# Designing a minibinder for a Streptomyces ANTAR domain-containing protein

The target is an ANTAR domain-containing protein from Streptomyces, possibly just one domain of it.

Target sequence: MESHANELPGAVPEPENHAVDQINELRSKVAQLENAVDSHAVIDQAIGIIVAVGRLTPGQAWDLLREASMSTNIKLRHVAELVVTWGVTGKLAADIREELATRLNGST

Starting binder sequence: QSSNLTREELEEKLDKFKELAERFDKEDRKELEKYIKKFEEAIEKGDDEDVDDYMYFLISLLRMFIRKMEQ

Folding the sequences together gives this model.
Amino acid sequence: MESHANELPGAVPEPENHAVDQINELRSKVAQLENAVDSHAVIDQAIGIIVAVGRLTPGQAWDLLREASMSTNIKLRHVAELVVTWGVTGKLAADIREELATRLNGST
Amino acid sequence: QSSNLTREELEEKLDKFKELAERFDKEDRKELEKYIKKFEEAIEKGDDEDVDDYMYFLISLLRMFIRKMEQ
């Protein structure tokens, strides 16, 4: 009778399946790197706030936080905590106020 | 607290970051290479705080760029 070329291969793979496989591979490799790193979740939160407020890239936000940390001699994680508190309350700690105001350059 | 990684383990991480950076477009790769260089310098100086900070940021940046690839 007829043979079945149409044993229904359910789907021709979508063109995006290769891209999805590469993304999943990259995520796995990054996850393996993460196993050896202390959590800095608060720094990610602060970066997001600075990105939004300053319309900066993540790298620019990171540089800003580090520069503020070095200028004030406050540890980076603590600067990040102050930024997150500012995002929650609208109150920016005096310790870093000048450094952030200058670097964000939100005037004009 | 700190990662407590040996110098050899840090050098292995450094090599993996360099390899991963090649998987991204030119603009994103240049950004990664900037912070990979800073991570390498921190390892050479024995600056454990900077080592941890740059290693963490590189991982965060990789995740952000991977999400961008999904767009």

None of these binders has been made or tested, so every structure and every effect on binding is a prediction.

## The binder's third helix and its neighbours

Trial 1. Would the binder mutations Q1Y, Y56K and I59N tighten or loosen the grip on the target?

Result: Loosen it, the prediction says. In the parent (the best design so far, here the starting one), Y56 lies against target V37, H40 and D44, I59 meets L33 and E34, and Q1 grazes D38. The variant cannot be placed reliably. Putting polar groups beside the target's valine and leucine may cost hydrophobic contact.

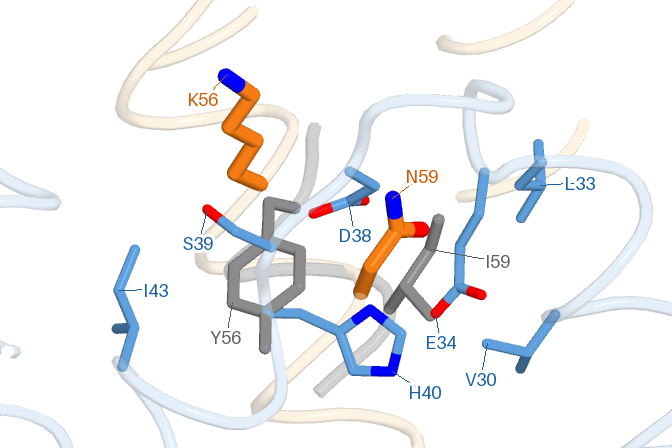
Y56K and I59N near target L33, E34 and H40, with old side chains gray, new ones orange and target residues blue. These views use one predicted model apiece and draw its polar contacts as dashes; some don't hold up in repeat predictions, and the text doesn't count them.

Trial 2. Is binding preserved, improved or reduced following Q1M, S3T and D53P?

Result: Reduced, as modelled. The parent's Q1 and S3 sit in a loop that hardly meets the target, whereas D53 hydrogen-bonds to target H40 and touches W62 and L76. No dependable complex emerges. Proline is the natural suspect, since it lacks the backbone NH that a helix uses.

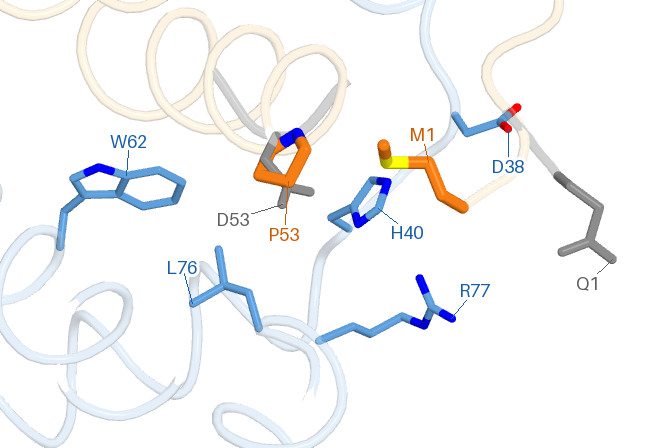
D53P and Q1M with target D38, H40, W62 and L76.

Trial 3. In which direction do E31D, D53P and M69Y push binding?

Result: Downward, by prediction. In the parent, E31 skims target T57 and G59, and M69 rests on I23 and L26. The variant's position is uncertain. Proline at 53 recurs, which strengthens the suspicion without isolating it.

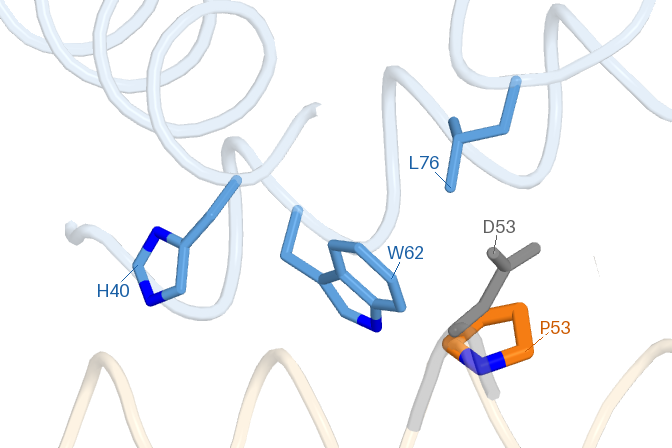
D53P beside target H40, W62 and L76.

Trial 4. Would the binder bind better or worse after F57M and M64V?

Result: Worse, the computation suggests. The parent's F57 nestles among target I47, P58, G59 and W62, with M64 also on P58. The variant has no trustworthy placement. Both replacements are hydrophobic, so size and shape probably matter on this patch too.

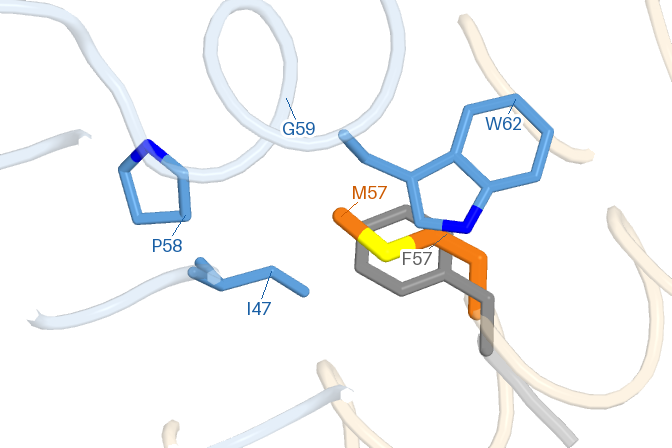
F57M among target I47, P58, G59 and W62.

Trial 5. Do D50L, D53N and Y56L tighten the binder's hold or loosen it?

Result: They are predicted to loosen it. Leucine cannot keep the salt bridge from binder D50 to target R66, and the other mutations alter side chains facing target H40. Losing negative charge near an arginine may hurt, but without a credible complex the cause stays open.

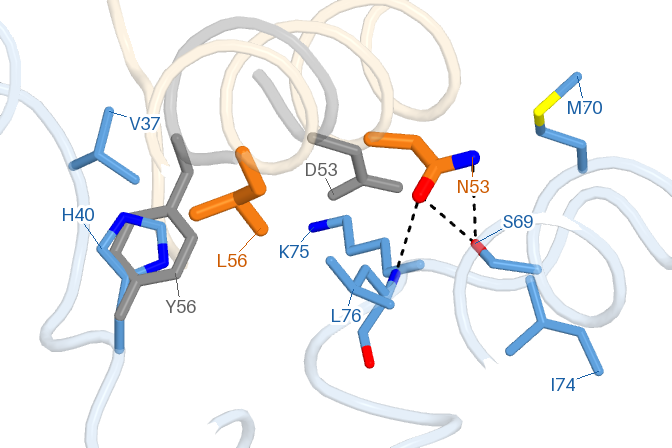
Y56L and D53N near target V37, H40 and L76.

Trial 6. Following Y35L, D50P and I66W, is binding improved, reduced or preserved?

Result: Predicted binding is reduced. The parent's Y35, on the second helix, hydrogen-bonds to target D63 and the G59 backbone, while I66 fits against L26, R27 and V30. Leucine has no hydroxyl, proline has no charge for target R66, and tryptophan adds bulk. Any of these could matter, and no firm structure separates them.

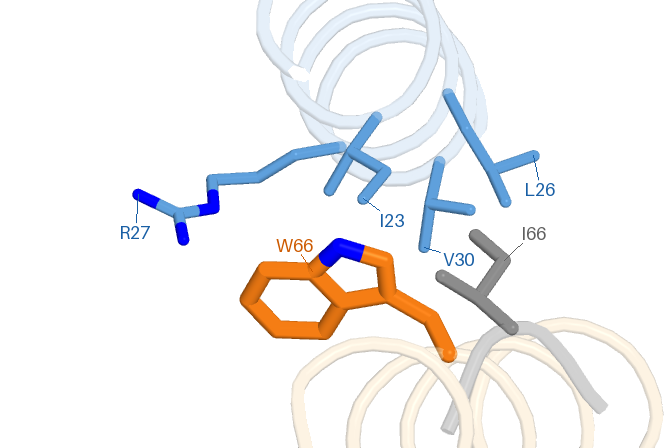
I66W beside target I23, L26, R27 and V30.

Trial 7. Which way do K34M, Y56L and I66D move binding?

Result: Downward in the model, so the starting design remains the parent. The mutations remove the charge that pairs binder K34 with target D63, shrink the side chain over H40, and put an acid at the position facing L26 and V30. Burying that acid would plausibly be costly, though the variant's arrangement is unresolved.

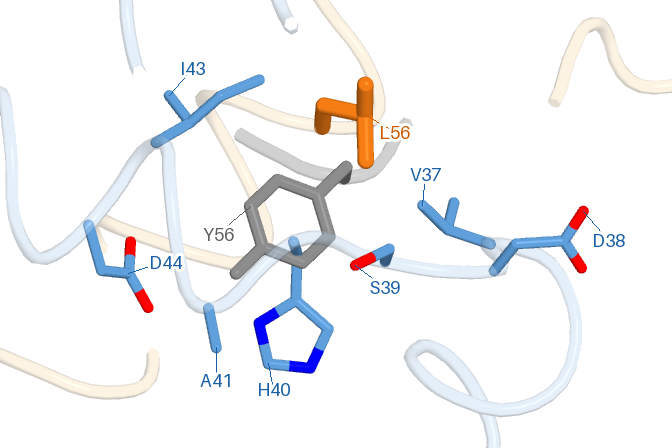
Y56L near target V37, H40, I43 and D44.

## Around target H40, P58 and W62

Trial 8. Is binding better or worse after Y56D, L62T and R63K?

Result: Better, as computed, and all three mutations enter the parent. Binder D56 trades tyrosine's broad packing for a hydrogen bond to target H40. T62 still touches target V30, while K63 keeps the salt bridge to E34 and also leans on V30.

Lysine may suit this spot because its carbon chain can cover a valine while its tip reaches an acid. The gain, however, belongs to the whole set.

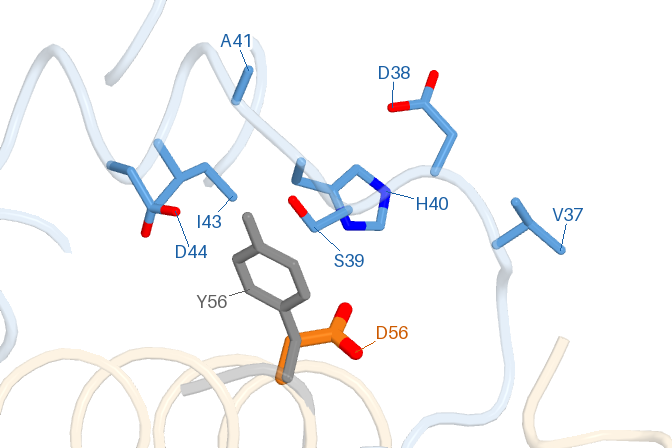
Y56D beside target V37, H40 and D44.

Trial 9. Would S2V, S60T and L61A loosen or tighten the grip?

Result: Tighten it, in the prediction, and this variant becomes the parent. Binder S60 hydrogen-bonds to target D44, whereas T60 bonds to H40 and sits against I43 and W62. Position 61 goes from brushing target P58 to resting on W62, and position 2 has no lasting contact either way.

The surrounding charges change partners. Binder E31 now pairs with target R66, and binder D50 with target K75, while the K34 bridge to target D63 and the Y35 contacts with target G59 disappear. Threonine's extra methyl and alanine's small size may let the helix settle differently.

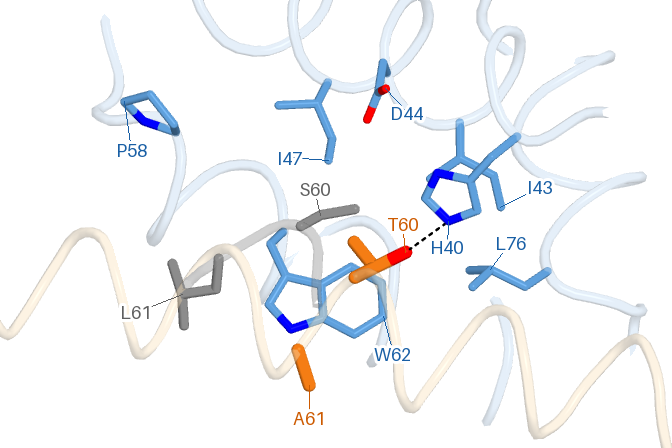
S60T and L61A with target H40, I43, D44 and W62.

Trial 10. Do D15E and R67F preserve, improve or reduce binding?

Result: They roughly preserve it, as modelled, and the parent stays. Binder position 15 has no consistent partner before or after, and phenylalanine at 67 touches target P58 as arginine does. Extra contacts, from binder I59 to target V30 and L33 and from binder I66 to target I23, bring no evident benefit.

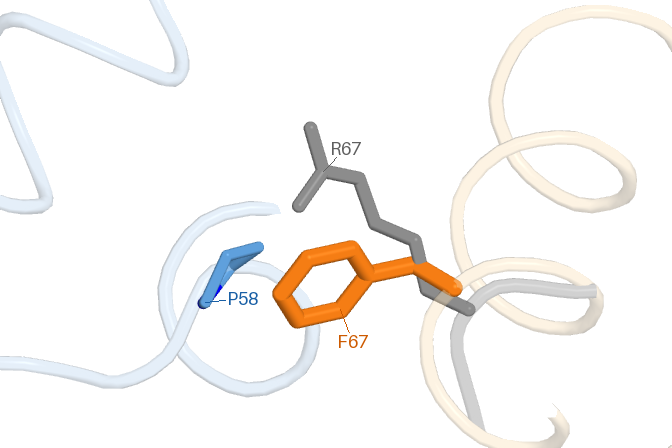
R67F next to target P58.

Trial 11. In which direction do L20I and D56L send binding?

Result: Sharply upward, by prediction, and both are carried forward. In the current parent, D56 touches target H40 and I43 and forms a salt bridge with R77. L56 instead lies against V37, H40 and R77, and binder D52 takes over the bridge. Binder I59 gains target V37, binder K63 gains H40, and I20, on the first helix, touches target L26 as well as K29.

A reasonable reading is that leucine supplies hydrophobic cover while a nearby acid satisfies the arginine. Leucine at 56 also appears in the losing trials 5 and 7, so its value may depend on the accompanying residues.

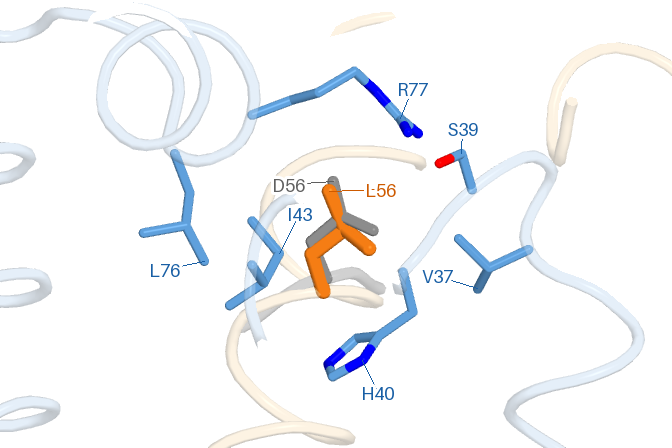
D56L among target V37, H40, I43 and R77.

## Target M70 and the helix bearing V30 and L33

Trial 12. Would the binder do better or worse with K16N, Y35H and R67K?

Result: Far worse, according to the computation. Binder N16 keeps lysine's contact with target L33. However, H35 loses the tyrosine's hold on target M70, binder F57 also leaves M70, and K67 no longer stays on target P58. Uncovering the methionine is a plausible cause, though the other changes may contribute.

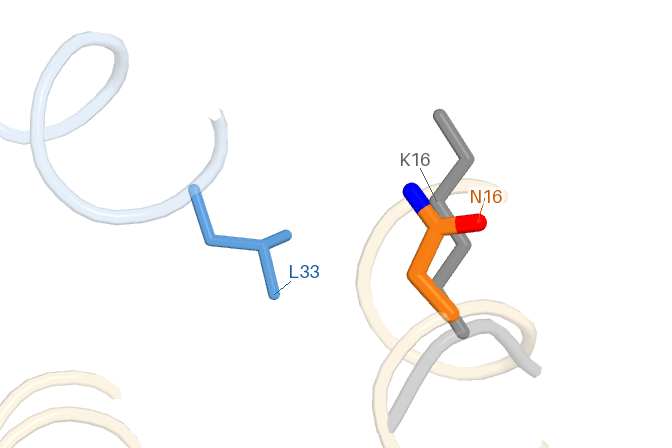
K16N beside target L33.

Trial 13. Does the grip tighten or loosen with E31D, F57S and T62L?

Result: It is expected to loosen greatly. The parent's F57 spans target W62, R66, M70 and L76, but serine reaches only W62. The shorter D31 loses the salt bridge to target R66, although binder Y35 now touches that arginine. Position 62 meets target V30 either way, so the missing ring and bridge are the likelier explanations.

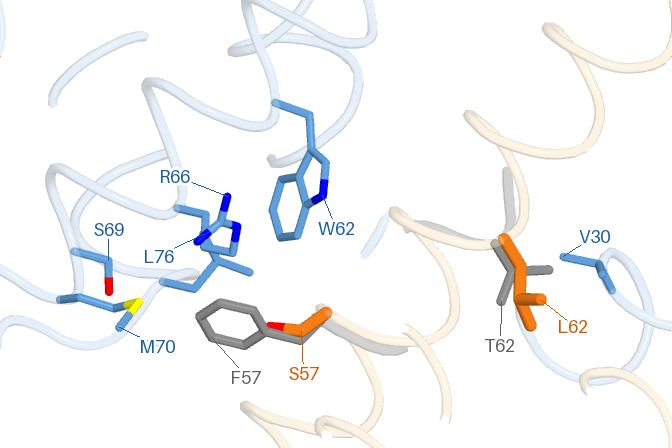
F57S and T62L with target V30, W62, R66, M70 and L76.

## The centre and ends of the interface

Trial 14. Is binding reduced, preserved or improved after V2L, A61K and E70G?

Result: Greatly reduced, as predicted. In the parent, V2 just brushes target A36, A61 sits against W62, and E70 touches I23 and pairs with R27. The variant yields no convincing complex. A long, charged lysine may not fit where alanine meets tryptophan, and glycine may fray the helix end.

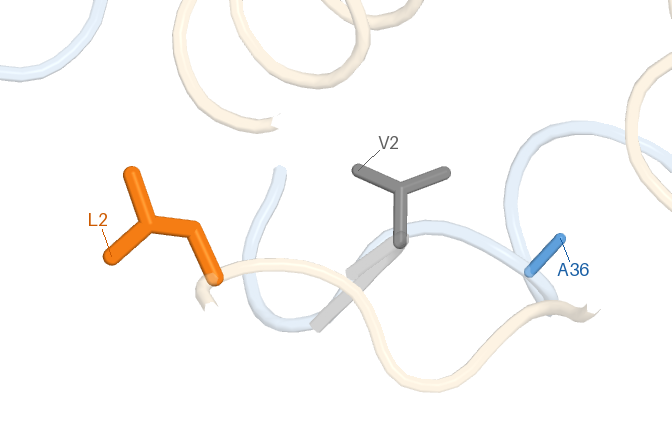
V2L near target A36, with the variant laid onto the parent's pose.

Trial 15. Where do I59Q, T60I and R67Y push binding?

Result: Steeply downward in the model. The parent's I59 touches target E34, V37 and H40, T60 hydrogen-bonds to H40, and R67 meets P58. The variant docks differently, with Q59 hydrogen-bonding to target S71, I60 on target L64, and Y67 on target L56 and Q60. Making 59 polar and removing the hydroxyl at 60 may undo the fit around H40.

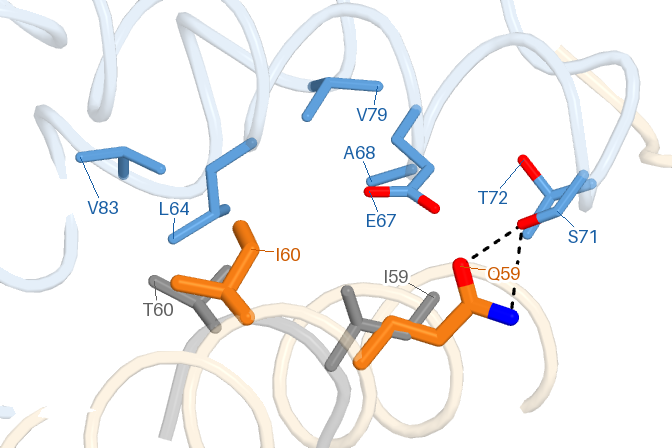
T60I and I59Q near target L64 and S71, with the parent laid onto the variant's pose.

Trial 16. Would the binder bind better or worse after I20L, V51I and E70A?

Result: Better, the prediction says, and all three are kept. Binder L20 retains target K29 but lets go of L26, and position 51 has no regular partner before or after. A70 stays on target I23 while giving up the salt bridge to R27.

Those contacts do not explain the gain. Binder R23 no longer sits close to target K29, however, which may ease repulsion, and alanine generally favors a helix. Improvement despite restoring L20 also suggests that D56L matters more than L20I in trial 11.

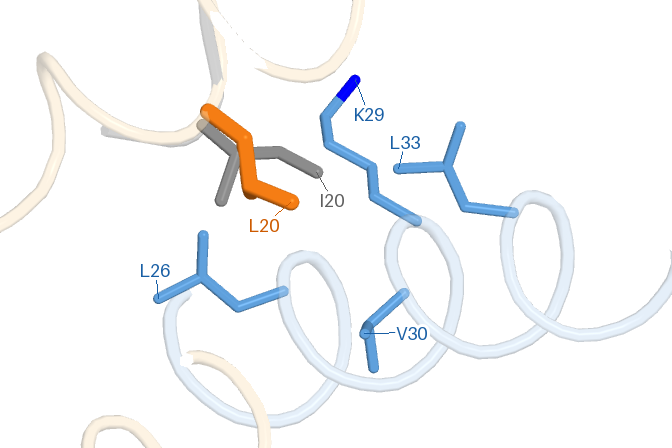
I20L beside target L26, K29, V30 and L33.

## The whole interface

The best design overall comes from trial 16 and is predicted to bind far better than the start. It carries S2V, V51I, Y56L, S60T, L61A, L62T, R63K and E70A.

Final binder sequence: QVSNLTREELEEKLDKFKELAERFDKEDRKELEKYIKKFEEAIEKGDDEDIDDYMLFLITATKMFIRKMAQ

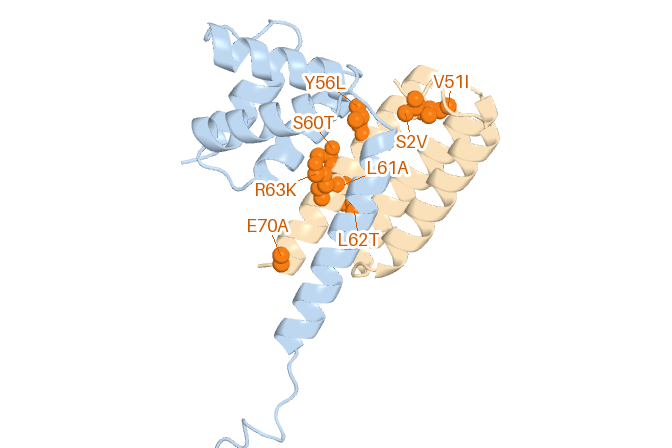
The final complex, with the target pale blue, the binder pale orange and side chains that differ from the start as orange spheres.

What does this target want from a binder? Every trial changes several residues, so individual preferences are inferences. The predictions favor a third helix with a closely fitted, mostly hydrophobic centre: leucine at 56 and isoleucine at 59 over target V37 and H40, and phenylalanine at 57 across W62, R66, M70 and L76. Beside these, they favor threonine at 60 to hydrogen-bond with target H40, and a small alanine at 61 against W62.

The favored design extends this surface with nonpolar side chains at binder 64, against target P58 and W62, and at 66 and 69, along target I23, L26 and V30. Binder Y35 helps cover target M70. Complementary charges surround the centre, with binder E31 facing target R66, binder D50 facing K75, and binder K63 facing E34 and D44. Some salt bridges appear expendable, since those from binder 34 and 70 are lost in improved designs.

The predictions disfavor variants that put proline at binder 50 or 53, remove the ring at 57, replace the tyrosine at 35, place polar side chains at 59 or an acid at 66, or crowd 61 with a long charged residue.